Engineer: The target is a GNAT family N-acetyltransferase from Yersiniaceae, with this sequence: MSEPCFIETRPDDPRVATLMAALSRECRARYGLASGDRNPVPLSRFQVPEGGFILQLLDGEPVAMGAYTRYDQDTAELDYVWTRADQRRQGLALRMVAELERRAREEGYKQAIITTGCRQPEAISLCLSLGYTPLFDVHADPARYAEPPYDGHLSFVKWLVALTAVRRRVLKAS

The starting design is a 79-residue minibinder: MSKKEELLEAYTKLLKSGKYTFGEIHRLVQPLPGFNRYMPSSHSDEKKIEALSKVLDKVSDEEIEKILKALKEAVEKLQ

Backbone model:
């Protein structure tokens, strides 16, 4: 079987640790130690009941991961979407995000958010191709987004449910 | 105390309370001009406060007052 398959797992899975180490090495190489002063949401939140952690396995080997957790009552925050370098450009990230969206919708979330670094053009392109709406001006000088309130982070949002349900909630919230 | 200082004080109380998710707290301040609708939960409290402070420097006291009312109501629910 040469197609990757999805499995649900827990953040303390050793296979997650393997991929997290690879992600960490790539971030240091691309962004240096300055990007390492963030305090990420504890990994323990990326599991039931508020979220999930998913691996893609190819012939038993972990080749990609992705996760989601609760941002607020109606919104899931997607994170840790990462594909091993030798497996890129094969649609794995697209399929992972679609799977996370499906799972978040099944848990009752109405929206998904993704936040990525303002200097990560591959991640920006992925979010746009998946139909996410940028919460920033795609035509502005990227240097603007290194400053507050963005602090180097660009957010994208997508509705997970039909527009009729979304319209009702937006009117109620305003 | 200035309106900016009152807003930051209330925001800080909400962040430290543990009662609300960050998304719920951010939703109260997201209508401010120049602020992202969503902000990463992973920012430290200090970075979240700093980001809000810089946005507040660019808005009127009238806009601050509208947001401050909602924050104070949320703080009262902590009691």
């Amino acid at each position: 079987m040469s197609e990757p398959c999805f499995i649900e797992t827990r953040p303390d899975d050793p296979r997650v640790a393997t991929l997290m180490a690879a992600l960490s090495r790539e971030c240091r190489a691309r962004y240096g130690l300055a990007s390492g002063d963030r305090n990420p949401v504890p990994l323990s939140r990326f599991q039931v009941p508020e979220g999930g952690f998913i691996l893609q396995l190819l012939d038993g080997e972990p080749v990609a991961m992705g996760a989601y957790t609760r941002y607020d009552q109606d919104t899931a925050e997607l994170d840790y979407v990462w594909t091993r370098a030798d497996q890129r450009r094969q649609g794995l990230a697209l399929r992972m995000v679609a799977e996370l969206e499906r799972r978040a919708r099944e848990e009752g979330y109405k929206q998904a958010i993704i936040t990525t670094g303002c200097r990560q053009p591959e991640a920006i392109s992925l979010c746009l191709s998946l139909g996410y709406t940028p919460l920033f001006d795609v035509h502005a000088d990227p240097a603007r987004y290194a400053e507050p309130p963005y602090d180097g982070h660009l957010s994208f949002v997508k509705w997970l449910v039909a527009l009729t349900a979304v319209r009702r909630r937006v009117l109620k919230a305003s | 105390m200035s309106k900016k200082e009152e807003l930051l004080e209330a925001y800080t109380k909400l962040l430290k309370s543990g009662k609300y998710t960050f998304g719920e707290i951010h939703r109260l301040v997201q209508p401010l001009p120049g602020f992202n609708r969503y902000m990463p939960s992973s920012h430290s409290d200090e970075k979240k406060i700093e980001a809000l402070s810089k946005v507040l420097d660019k808005v009127s006291d009238e806009e601050i007052e509208k947001i401050l009312k909602a924050l104070k109501e949320a703080v009262e629910k902590l009691q």

How does it sit on the target?

Analyst: All the structures and effects here come from computation, not from experiment. The binder uses two neighbouring segments. Around the start of its second helix, Thr21 and Gly23 hydrogen-bond to the backbone of target Tyr71, while Glu24 and Arg27 form salt bridges with target Arg70 and Asp72, respectively.

In the binder's following loop, Asn36 rests on target Tyr150, and Tyr38 lies against target Tyr71, Ile113 and Leu135. Further along, Met39 and Ser41 hydrogen-bond to target Tyr71 and Glu77, and Pro40 and His43 meet target Thr115 and His153.

Engineer: What does H43L do in that loop?

Analyst: Computed binding goes up, and this variant becomes the incumbent. Leucine sits against target His153, as the histidine did, and binder Arg27 gains a salt bridge to target Asp74. A nonpolar side chain may suit this spot better than a polar ring, though the local contacts don't settle the reason.

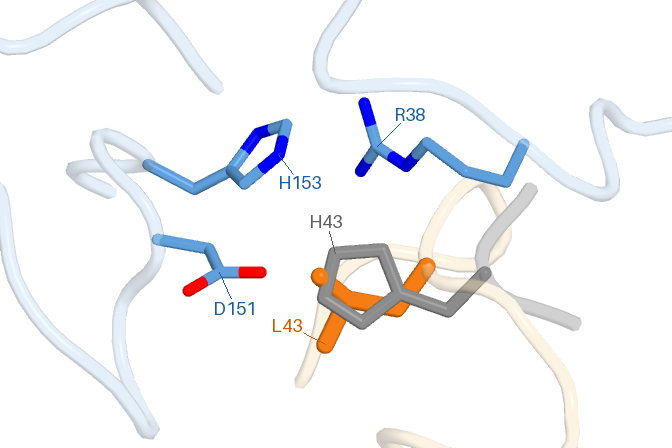
H43L beside target Arg38, Asp151 and His153, with the old side chain gray, the new one orange and target residues blue. Each close-up shows one of several predicted models, with close polar atoms joined by dashes; the text follows the consensus of the predictions, so the two can differ.

Engineer: With Leu43 in place, what about P40N?

Analyst: It ranks far worse. Binder Pro40 lies against the target's strand residues Thr115 and His153, and with asparagine the binder cannot be placed reliably. Proline restricts the backbone and offers a small nonpolar ring, so the mutation may cost both loop shape and fit.

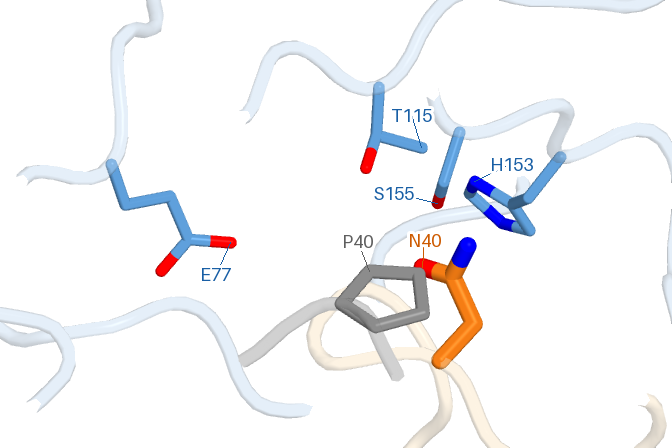
P40N laid onto the earlier design's pose, with target Glu77, Thr115, His153 and Ser155.

Engineer: And S41T, one position along?

Analyst: Computed binding is about the same, so serine stays. Threonine also has a hydroxyl and keeps a hydrogen bond to target Glu77, although the backbone bond to that residue drops out. It adds contact with target Val41, and new hydrogen bonds appear nearby, without a net benefit.

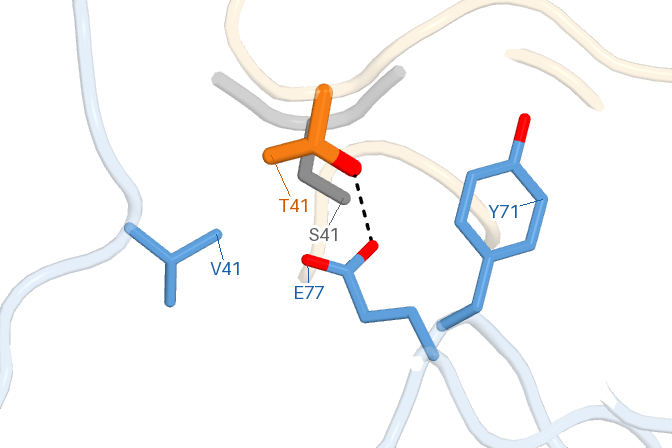
S41T with target Val41, Tyr71 and Glu77.

Engineer: How does E24K, a charge reversal in the second helix, fare?

Analyst: It is expected to reduce affinity sharply. In the incumbent, binder Glu24 pairs with target Arg70, shares a backbone hydrogen bond with Tyr71 and leans on Asp72. Lysine only grazes Tyr71, and the bridge from binder Arg27 to target Asp74 also goes. A positive charge near Arg70 plausibly turns attraction into repulsion.

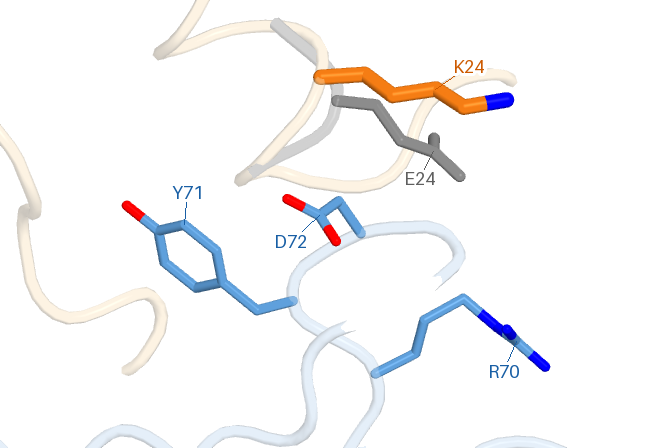
E24K with target Arg70, Tyr71 and Asp72.

Engineer: What about E24A, which leaves that position uncharged?

Analyst: It ranks worse than the incumbent, so Glu24 is kept. Alanine makes only faint contact with target Tyr71 and Asp72, and both of those salt bridges are again missing. The smaller penalty compared with lysine suggests that removing the acid costs something, and that a positive charge costs more.

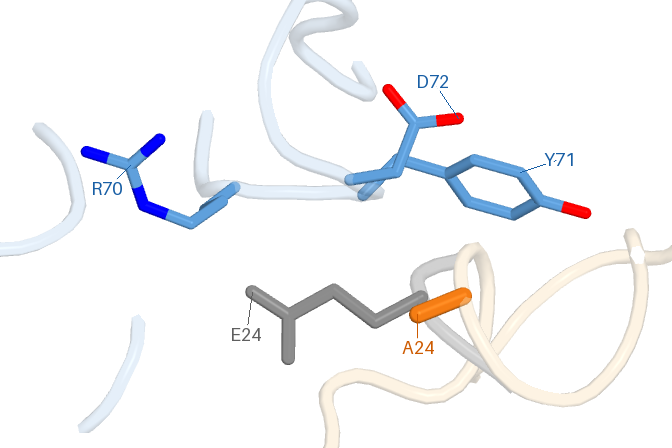
E24A with target Arg70, Tyr71 and Asp72.

Engineer: Back in the loop, what happens with S41A?

Analyst: Computed binding goes down. Alanine loses both the side-chain and backbone hydrogen bonds to target Glu77 and only brushes its surroundings. Neighbouring contacts shift too, with binder Pro40 coming off target Thr115. Alanine seems too small to offer packing in exchange for the lost bonds.

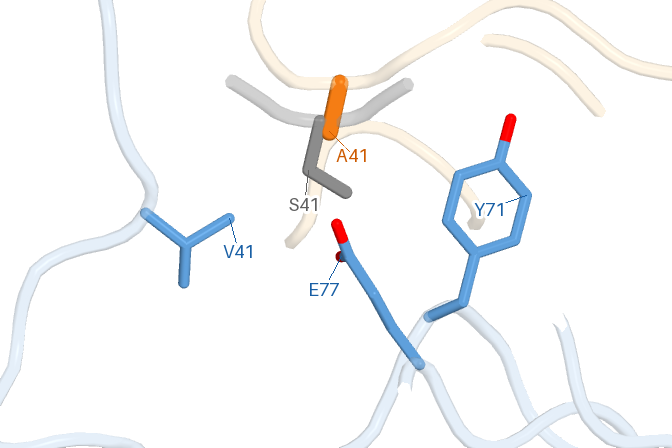
S41A with target Val41, Tyr71 and Glu77.

Engineer: What does R37M do, earlier in the same loop?

Analyst: It ranks about level with the incumbent and is not carried forward. Binder Arg37 hardly reaches target Gln111, whereas methionine settles against target Pro149. Binder Phe22 gains contact with target Tyr71, while Arg27 loses its bridge to target Asp74, so the gains and losses may offset each other.

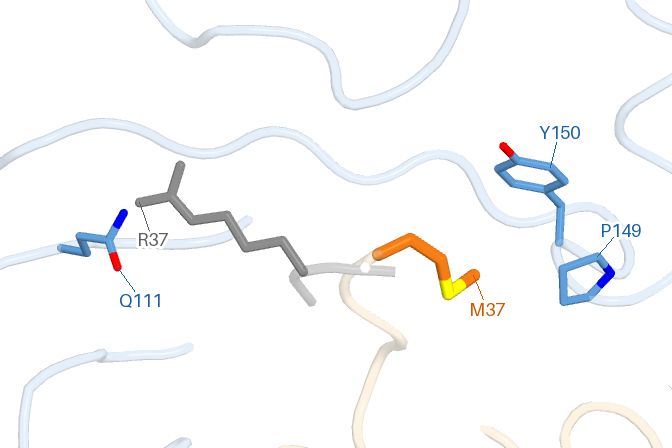
R37M with target Gln111, Pro149 and Tyr150.

Engineer: How about P40Y?

Analyst: Computed binding drops steeply. As with asparagine, no dependable pose emerges, so there are no new contacts to interpret. Since a small polar residue and a large aromatic one both fare badly, proline's constrained backbone and compact fit against target Thr115 and His153 are probably what matter.

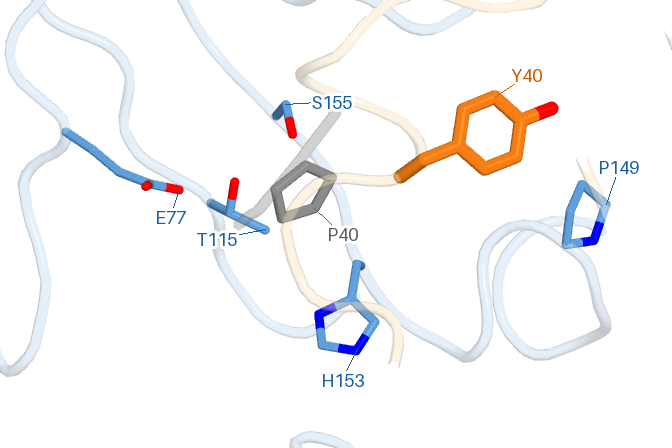
P40Y laid onto the earlier design's pose, with target Glu77, Thr115, Pro149, His153 and Ser155.

Engineer: What is the effect of Y38G?

Analyst: It is expected to enhance affinity, and it joins H43L in the incumbent. The tyrosine touched target Tyr71, Ile113, Leu135 and Val157 and hydrogen-bonded to Gln111. Glycine gives all that up and makes a backbone hydrogen bond to Ser155, in a target strand.

Elsewhere, binder Phe35 and Ala51 gain contact with target Pro149, and Asn36 with target Tyr150, though the Arg27 bridge to target Asp74 is lost. Removing the ring may let the binder settle closer. A side chain with many contacts can still be holding its neighbours away.

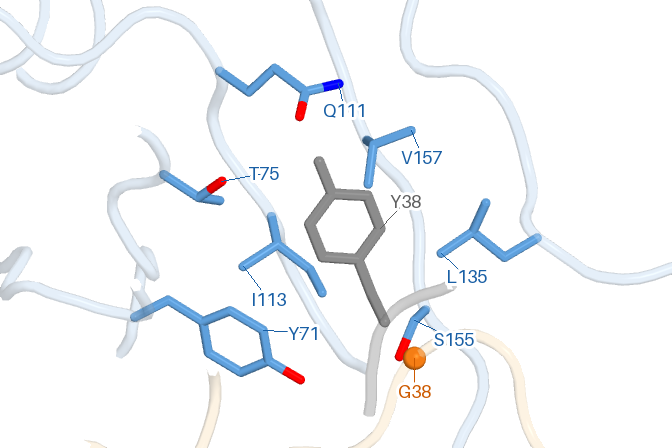
Y38G with target Tyr71, Gln111, Ile113, Leu135, Ser155 and Val157.

Engineer: On that background, what does N36P do?

Analyst: The variant ranks better and takes over as the incumbent. Proline lies against the target's loop residues Pro149 and Tyr150, just as asparagine did, while binder Phe35 loses its contact with Pro149. The contacts alone don't explain the gain. Proline may stiffen the binder loop in a useful shape, or match those two rings better than an amide does.

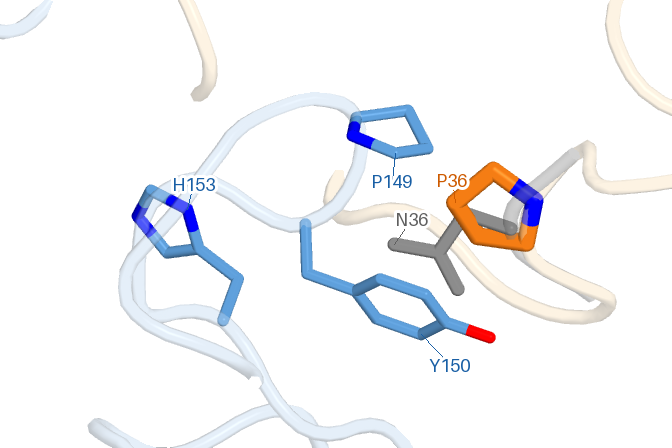
N36P with target Pro149, Tyr150 and His153.

Engineer: And F22Q, in the second helix?

Analyst: Predicted affinity is essentially unchanged, and Phe22 remains. Glutamine rests against target Tyr71 as phenylalanine does, which suggests that this contact doesn't require an aromatic partner.

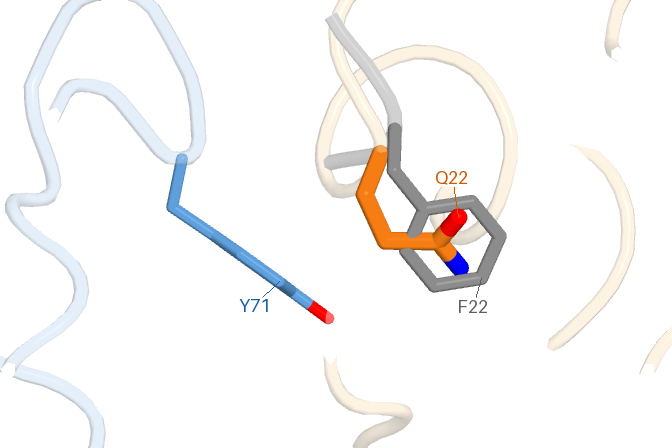
F22Q with target Tyr71.

Engineer: How does R37Y compare with the incumbent?

Analyst: It is expected to reduce affinity. Binder Arg37 now lies against target Leu135, and tyrosine does too, so the contacts leave the loss unexplained. Methionine was tolerated here, albeit in an earlier background, so a flexible chain may fit more easily than a broad, rigid ring.

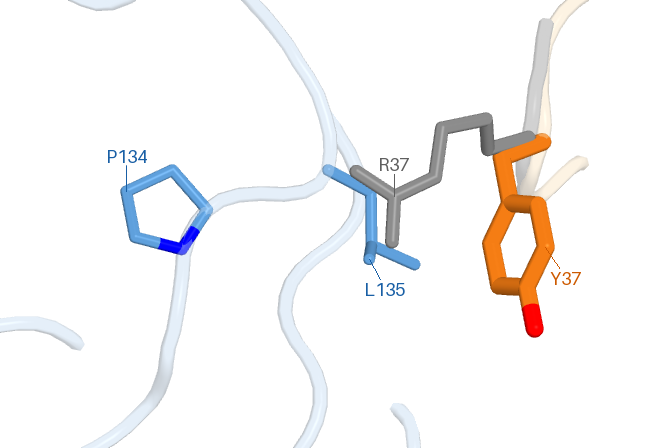
R37Y with target Pro134 and Leu135.

Engineer: What about S44T, further along the loop?

Analyst: The ranking hardly moves, so Ser44 is retained. Serine touches target Asn39. Threonine keeps that contact, reaches target Arg38 and forms a backbone hydrogen bond with target Asp37. Binder Ser42 and Leu43 gain contacts as well, but the richer network brings no clear gain in computed binding.

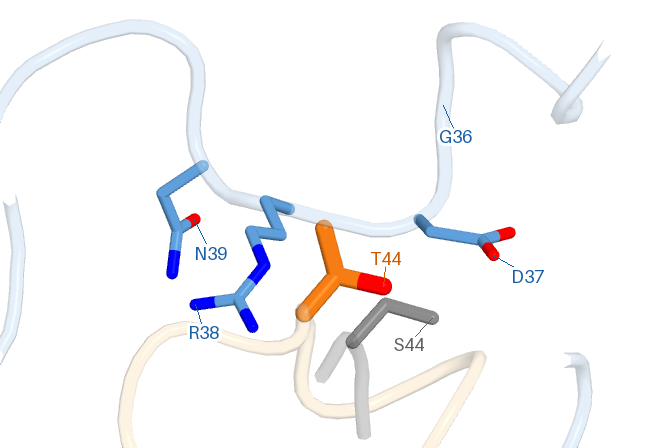
S44T with target Gly36, Asp37, Arg38 and Asn39.

Engineer: What happens with S41L?

Analyst: Computed binding holds steady, and the incumbent stands. Leucine has no hydroxyl to offer target Glu77, but it keeps the backbone hydrogen bond and presses against both Glu77 and Tyr71. Some bonds elsewhere go, including that from binder Thr21 to target Tyr71. Taken with threonine and alanine, this suggests that the position needs either a hydroxyl or enough bulk to make up for lacking one.

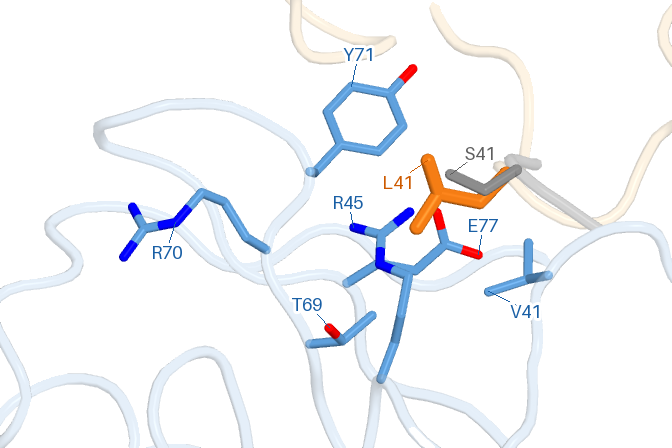
S41L with target Val41, Arg45, Thr69, Arg70, Tyr71 and Glu77.

Engineer: How does L43A fare?

Analyst: It ranks about the same, and leucine stays. In this incumbent, binder Leu43 only skims target Asn39 and His153, and alanine keeps just the light touch on Asn39. The earlier gain from H43L may therefore owe more to removing histidine than to leucine's bulk, though the loop has changed in between.

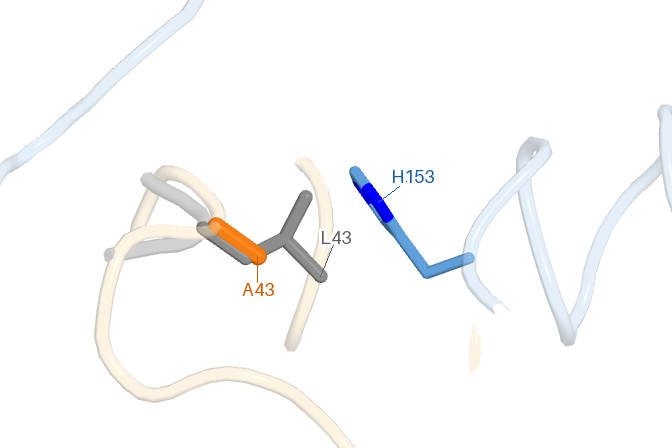
L43A with target His153.

Engineer: And M39Q?

Analyst: No real change in affinity is expected, so Met39 is kept. Both residues hydrogen-bond to target Tyr71 through their backbone, which probably explains why the swap matters little. Binder Ser42 loses a backbone bond to target Asn39 at no evident cost.

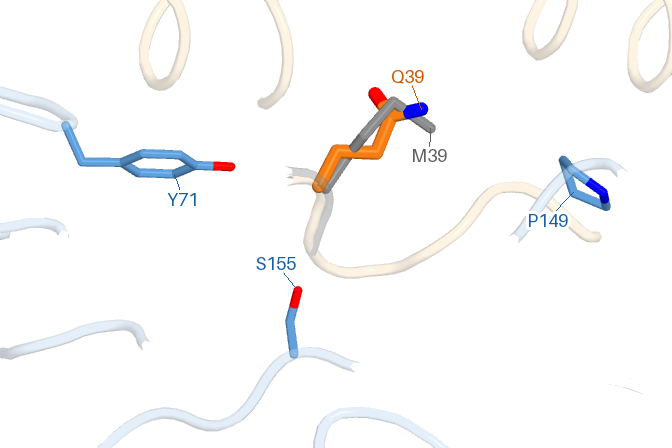
M39Q with target Tyr71, Pro149 and Ser155.

Engineer: Which design comes out best overall?

Analyst: H43L+Y38G+N36P, which ranks far better than the start and has a confidently predicted interface. Its sequence is: MSKKEELLEAYTKLLKSGKYTFGEIHRLVQPLPGFPRGMPSSLSDEKKIEALSKVLDKVSDEEIEKILKALKEAVEKLQ

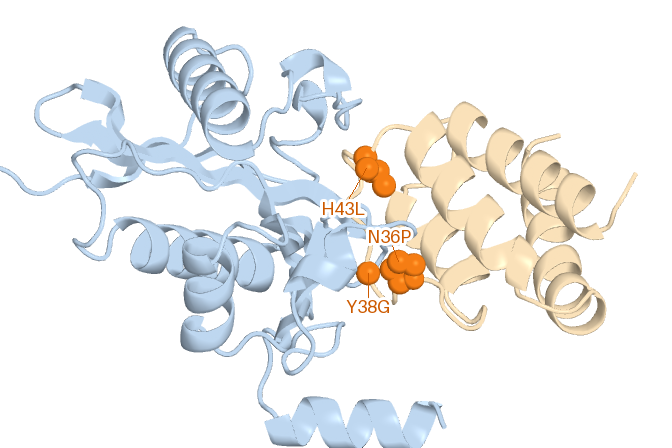
The whole final complex, with the target pale blue, the binder pale orange and the side chains that differ from the start as orange spheres.

Engineer: So what does this target want from a binder?

Analyst: The predictions favor two anchors. One is a helix start that hydrogen-bonds to the backbone of target Tyr71 through binder Thr21 and Gly23, with Arg27 pairing with target Asp72. Glutamate is preferred at binder position 24, near target Arg70, although the final model shows it against Asp72 without the earlier salt bridge.

The other is a compact loop. The predictions favor proline at binder position 36 against target Pro149 and Tyr150, glycine at 38 with its backbone bonded to target Ser155, and proline at 40 against target Thr115 and His153. Position 41 should engage target Glu77, by a hydroxyl or by packing, and leucine or alanine serves at 43. Binder positions 22, 39 and 44 tolerate the mutations tried.

Above all, the predictions argue against replacing binder Pro40 or putting a positive charge at 24. They also disfavor alanine at 24 or 41, tyrosine at 37 or 38, and histidine at 43.